# Tuning a minibinder against a HicB family antitoxin

The starting design was an 82-residue minibinder that laid its fourth β-strand along the edge of a strand in its target, a bacterial HicB family antitoxin.

Target sequence: MNTLTYKGYQGRFDYDSEADIFHGEILHLNDVVTFQGRSIDELKQALADSVEDYLELCAEVGKEPEKPFSGRFNLRISPALHQQIAKKAADAGVSINYWISDTLAHAIQ

Starting design: MEELLRVKDEYYNPDKGISVLITIRFFRDEDGNYWLEAYILYKEDPDGSGFNIYSFRIFFEPDEDLIELAEEISEEIWEKLQ

Predicted starting complex, target first:
Amino acid sequence: MNTLTYKGYQGRFDYDSEADIFHGEILHLNDVVTFQGRSIDELKQALADSVEDYLELCAEVGKEPEKPFSGRFNLRISPALHQQIAKKAADAGVSINYWISDTLAHAIQ
Amino acid sequence: MEELLRVKDEYYNPDKGISVLITIRFFRDEDGNYWLEAYILYKEDPDGSGFNIYSFRIFFEPDEDLIELAEEISEEIWEKLQ
Repeated sequence: MNTLTYKGYQGRFDYDSEADIFHGEILHLNDVVTFQGRSIDELKQALADSVEDYLELCAEVGKEPEKPFSGRFNLRISPALHQQIAKKAADAGVSINYWISDTLAHAIQ
Repeated sequence: MEELLRVKDEYYNPDKGISVLITIRFFRDEDGNYWLEAYILYKEDPDGSGFNIYSFRIFFEPDEDLIELAEEISEEIWEKLQ
């Protein structure tokens, strides 16, 4: 997976062989921000410029800039799963939040 | 980065309730590349919490008529969004 990061925004990119150029897109936003570069170095600069332009546009039009990841999100699970997780965390001597975070980190490996 | 031209157009489809404000900026970077940036403020739902921003940056050829190119891009965007 081809990704770049700037100020917490993650961009993915692909090579467009027809146009002989890299195309990039900022991930995990409802807003859409895309950019181009003819080399990886240009693409990194284009990501940075696009993020700064996005932030400036948001300020100009009075929109709160979207953030892709804060590390916080709401989760809804079944009561039965909640109970099982609480038991696992208690058996391990850790908080439910820590147990979930650690488990998810291992699942991504 | 040097801004060469900025063009702004508004479009509205009353049947679908779609409105867009399209801003196209043409510029040249310090490496001599010619870029355009398009920013679209898109609103579809009058009950919505606001609008979405769509934006893209692409290269353009320095020998193009910038006003004509802006009109073509804006019309193409509008055709796709309405």

Binder residues I53, S55 and R57 formed backbone hydrogen bonds with target V32 and T34. Beside this seam, the binder's sheet faced a target helix bearing acidic D49 and D53 and nonpolar L57 and V61. All structures here were computed, and each effect on binding reflects how a prediction rated the interface, not a measurement.

Each variant was built on the best design so far, called the baseline. Replacements are numbered on the binder.

## 1. L41F

Binder L41, on strand 3, only grazed target V61. Modeled with L41F, the design appeared to bind far more weakly. No reliable pose emerged, so crowding by the larger ring was only a possible explanation.

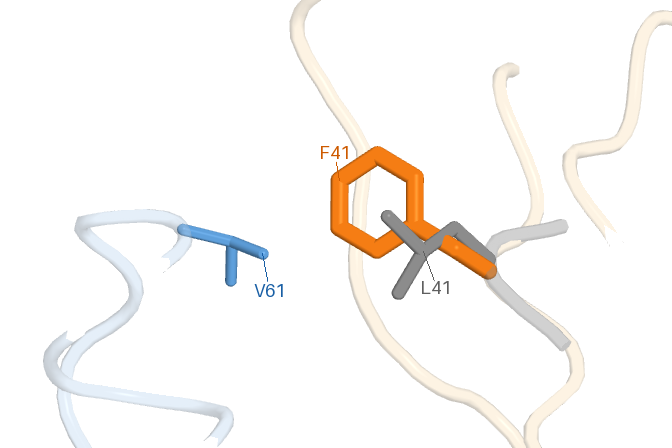
L41F overlaid on the baseline pose near target V61, with the old side chain gray, the new one orange and target residues blue. Here and below, any dashes link polar atoms that lie close in one sampled model; some don't hold up in repeat predictions, and the text doesn't count them.

## 2. Y54V

Binder Y54, on strand 4, rested against target V32. Y54V greatly weakened predicted binding and left the binder's placement uncertain. Valine suits β-strands, but it may have been a poor substitute for tyrosine's broad, hydroxyl-tipped ring.

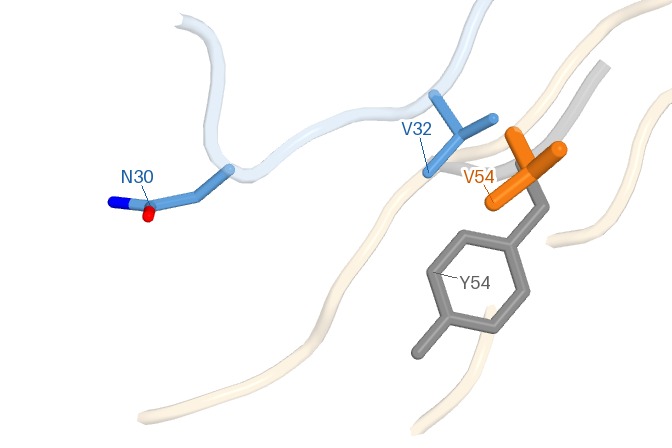
Y54V overlaid on the baseline pose, with target N30 and V32.

## 3. N52D and F56I

On strand 4, N52 lightly touched target N30, D31 and K63, while F56 brushed target T34. With N52D and F56I, computed binding deteriorated sharply, and no dependable complex was obtained. A new negative charge near target D31 could have been repulsive, but either replacement might have been responsible.

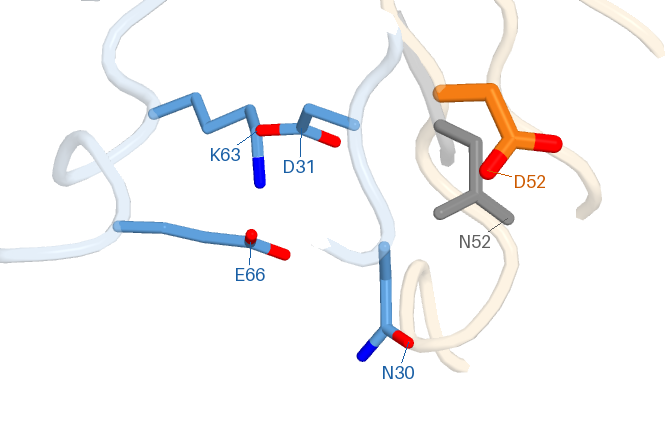
N52D with target N30, D31, K63 and E66.

## 4. Y54F

Y54F kept the binder ring that lay against target V32 and removed only its hydroxyl. This variant was expected to bind much more weakly than the baseline, and its pose was unresolved. Valine and phenylalanine both lack the hydroxyl, suggesting that it mattered, although the baseline contacts did not show why.

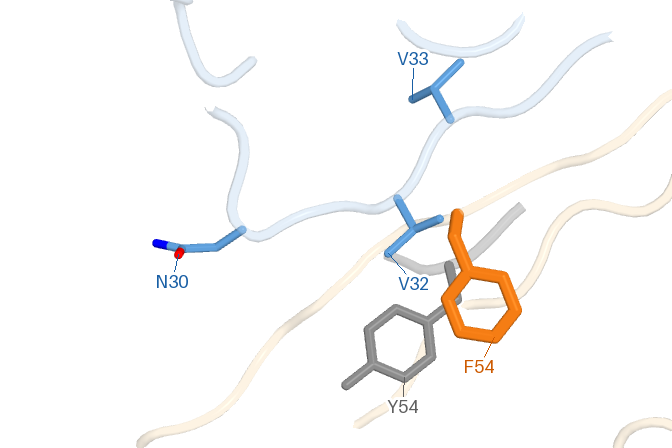
Y54F with target N30, V32 and V33.

## 5. F51H

Binder F51, on strand 4, lay against target V61 and K63, with a backbone hydrogen bond to the latter. In the model, F51H appeared to impair binding severely, leaving no trustworthy pose. The smaller, more polar histidine probably suited valine and the hydrocarbon stem of lysine less well.

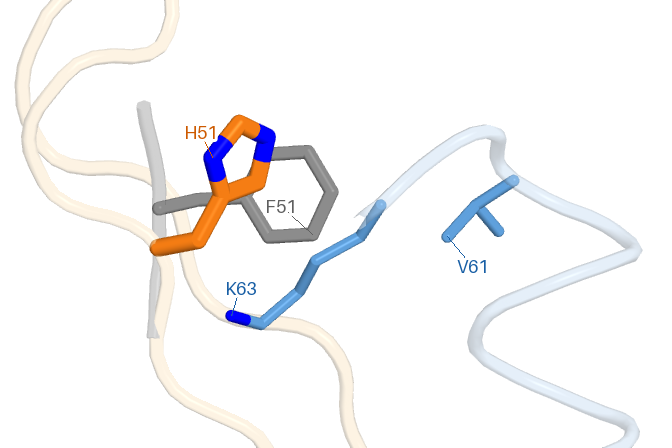
F51H with target V61 and K63.

## 6. N52L

N52L put a nonpolar side chain where asparagine had skimmed target N30, D31 and K63. The replacement strengthened predicted binding. L52 settled against target N30 and binder F56 against target T34, although binder S55 lost a backbone hydrogen bond to T34. Leucine may have packed better while also favoring the strand conformation more than asparagine did. N52L entered the baseline.

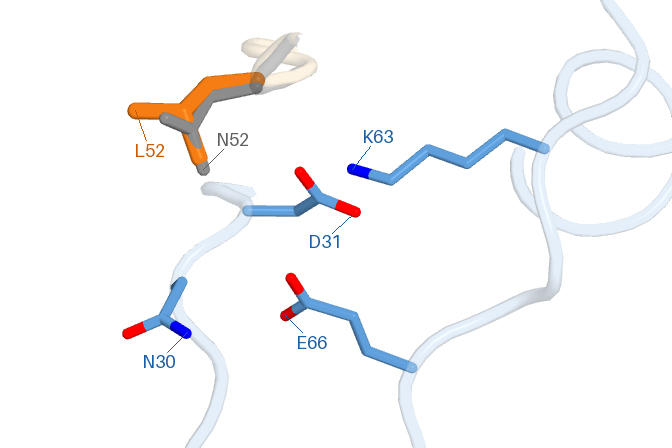
N52L with target N30, D31, K63 and E66.

## 7. F51L, I53K and Y54H

This variant combined F51L, I53K and Y54H on strand 4. F51 had contacted target V61 and K63, and binder Y54 had covered target V32. I53 had paired with that valine's backbone and nestled among target D31, Y54, L57 and K63.

Computed binding declined, with no convincing pose. Placing lysine's charge in a partly hydrophobic site was a plausible cost, but the other replacements also changed packing residues.

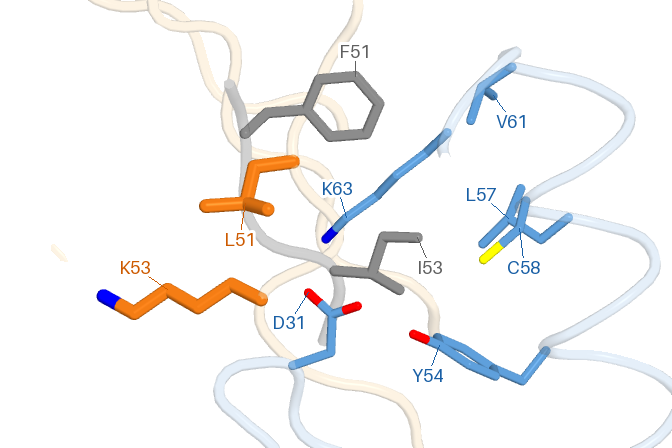
I53K and F51L overlaid on the baseline pose, with target D31, Y54, L57, C58, V61 and K63.

## 8. M1R

The binder's N-terminal methionine had no lasting contact with the target. The M1R variant was expected to bind about as tightly as the baseline.

R1 lay against target D49 and formed a salt bridge with target D53, as did binder R25. However, binder R57 lost its bridge to D53 and its backbone pairing with target T34. Gains and losses may have canceled, and the replacement was not retained.

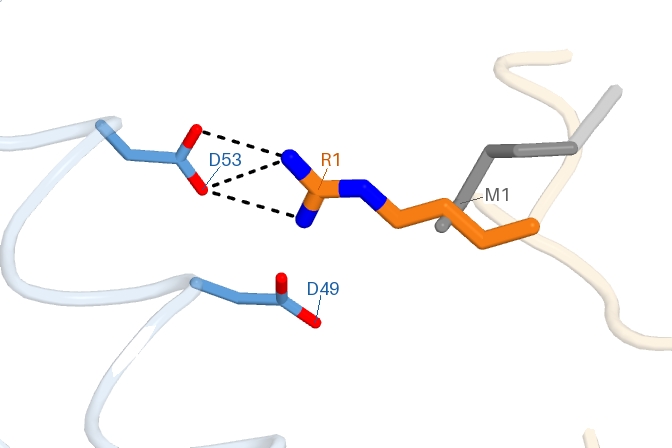
M1R with target D49 and D53.

## 9. K8R and S55Q

K8R altered a strand 1 residue without steady target contacts, and S55Q altered one whose backbone paired with target V32 and T34. Together they appeared to enhance binding in the model.

Q55 kept that pairing, packed against target V33 and Y54, and hydrogen-bonded to the backbone of target S50 and Y54. Its longer side chain thus bridged the target's strand and helix. Because R8 stayed out of contact, glutamine was the likelier contributor, though it was not tested alone. Both replacements were carried forward.

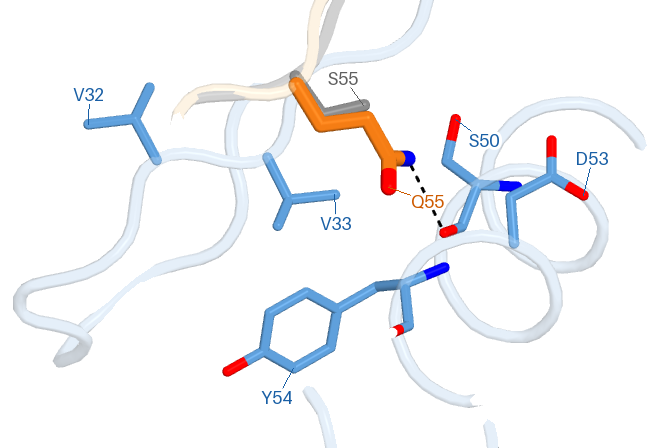
S55Q with target V32, V33, S50, D53 and Y54.

## 10. R57H and I58Q

In this baseline, binder R57 formed a salt bridge with target D53, touched target S50 and made a backbone hydrogen bond to target T34. Neighboring I58 leaned on target Q36. R57H with I58Q weakened predicted binding.

H57 hydrogen-bonded to S50 and D53, but the salt bridge was gone, and Q58 scarcely reached Q36. Binder F56 also lost its packing on target V32 and T34. A general loosening along strand 4 seemed the likely cause.

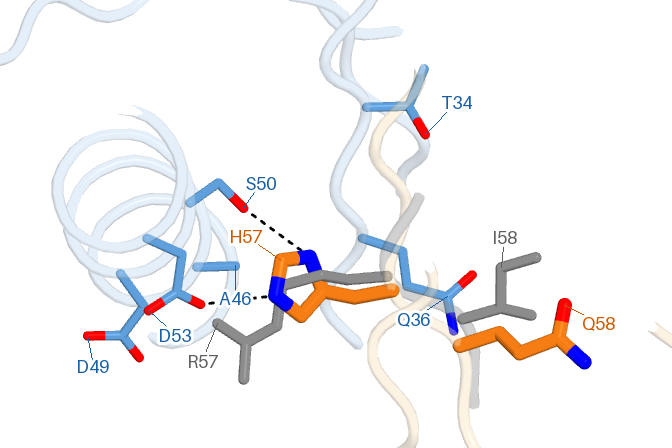
R57H and I58Q with target T34, Q36, A46, D49, S50 and D53.

## 11. T23I

Binder T23, on strand 2, made no consistent target contact. With T23I, computed binding held roughly steady. Isoleucine did not engage the target either, which probably explained the neutral result despite some lost packing elsewhere. The baseline was kept.

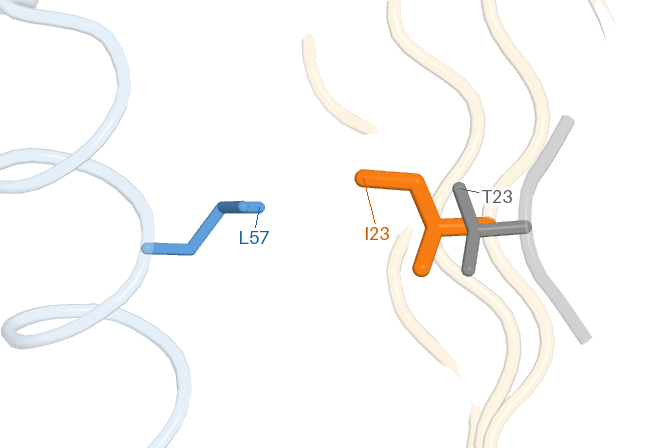
T23I with target L57.

## 12. Q55V, R57K and F59P

Q55V, R57K and F59P all fell on strand 4. Q55 had linked the target's strand and helix, and R57 had paired with target D53. F59 had packed against target I21, Q36, G37 and R38, with a backbone hydrogen bond to Q36.

The variant was expected to bind far more weakly, and it had no credible pose. Valine cannot make glutamine's side-chain hydrogen bonds, while proline lacks a backbone NH and disrupts strands. Either could have contributed, as could the lysine.

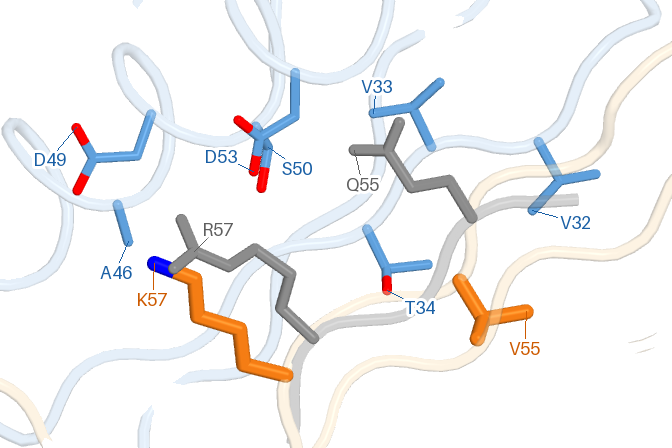
Q55V and R57K overlaid on the baseline pose, with target V32, V33, T34, A46, D49, S50 and D53.

## 13. M1R, T23I and G50I

M1R and T23I were joined here by G50I, in the loop before strand 4. None of the old residues had steadily touched the target. The combination appeared to enhance modeled binding.

I50 packed on target V61, while binder F51 withdrew from V61 and K63. I23 grazed target L57, and binder L41 settled against it. Binder R1 and R25 formed salt bridges with target D53, and binder R6 with target E60.

Since M1R and T23I had each been neutral alone, added hydrophobic contact from G50I was a reasonable explanation, but the replacements could have cooperated. All were carried forward.

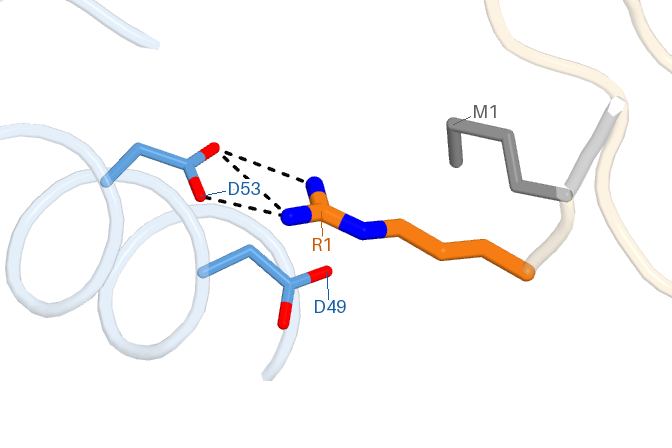
M1R with target D49 and D53.

## 14. E37I and R57S

Binder E37, on strand 3, sat against the like-charged target D53. Binder R57 now touched target F35 and formed a salt bridge with target D49. E37I with R57S left predicted binding essentially unchanged.

I37 still contacted D53, whereas S57 only skimmed target T34, F35 and Q36. Relief of charge repulsion may have offset the lost salt bridge. Neither replacement was retained.

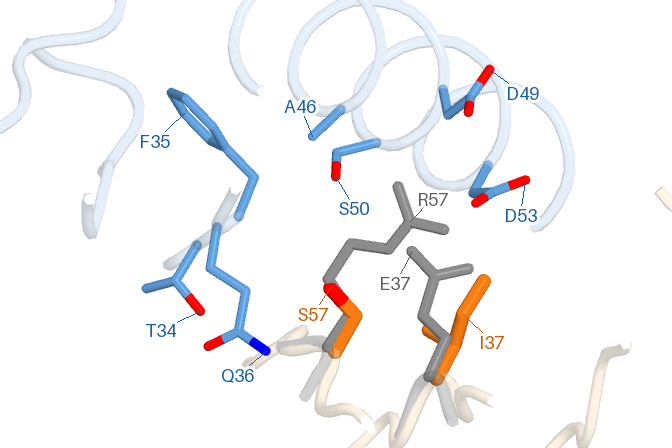
R57S and E37I with target T34, F35, Q36, A46, D49, S50 and D53.

## 15. R25L and L41F

Binder R25, on strand 2, paired with target D53, and L41 packed against target L57 and V61. With R25L and L41F, computed binding deteriorated greatly.

L25 lost the salt bridge and merely brushed L57. F41 touched target L57, V61 and K63, but the binder shifted, breaking hydrogen bonds from its N33 to target R38 and from its I53 to target D31. The ring may have displaced the binder, consistent with variant 1, although the lost charge could also have mattered.

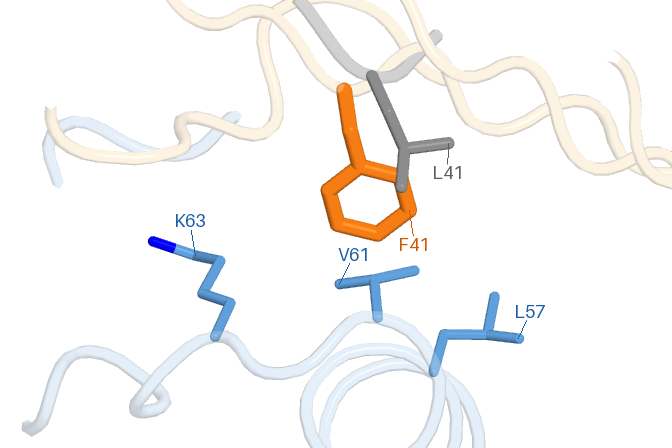
L41F with target L57, V61 and K63.

## 16. K16T

K16T changed a binder loop residue that had no persistent target contact. The variant was expected to bind about as tightly as the baseline. T16 also stayed clear of the target, and a new hydrogen bond from binder R57 to target S50 brought no evident benefit. The replacement was not kept.

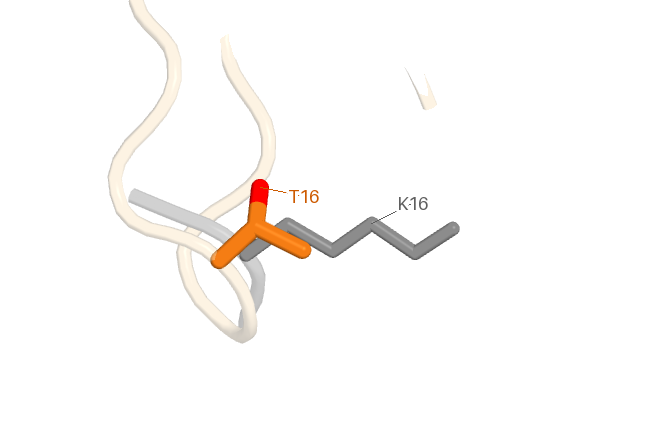
K16T, with no target residue near enough to be drawn.

## The resulting design and what the target favored

Variant 13 was the best design overall, carrying M1R, K8R, T23I, G50I, N52L and S55Q. Its interface was modeled with confidence, and its predicted binding was far better than that of the starting design.

Final design: REELLRVRDEYYNPDKGISVLIIIRFFRDEDGNYWLEAYILYKEDPDGSIFLIYQFRIFFEPDEDLIELAEEISEEIWEKLQ

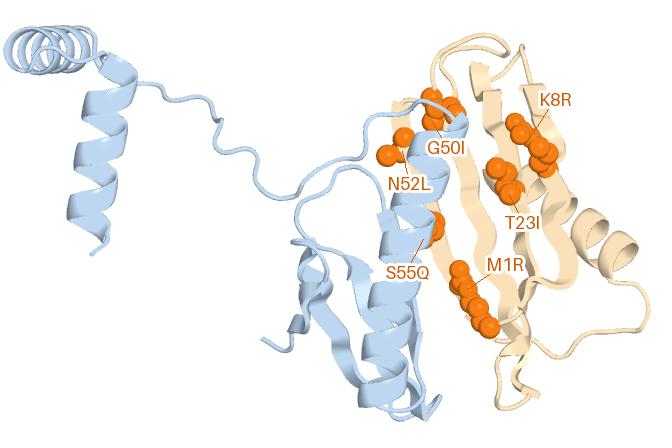
The final complex, with the target pale blue, the binder pale orange and side chains that differ from the start as orange spheres.

The predictions favored an unbroken strand 4 paired with target V32 and T34. Along the binder's strand, the preferred residues were leucine at 52, isoleucine at 53, tyrosine at 54 and a glutamine at 55 that reached the target helix. I58 and F59 completed the seam around target Q36.

On the target helix, the models favored aliphatic side chains at binder positions 41 and 50 against L57 and V61. Arginines at binder positions 1, 6, 25 and 57 complemented the acidic D49, D53 and E60, although adding one did not by itself improve predicted binding.

The clearest changes to avoid were phenylalanine at binder position 41, histidine at 51, and valine or phenylalanine at 54. Aspartate at 52, lysine at 53 and proline at 59 were also suspect, but were modeled only alongside other replacements.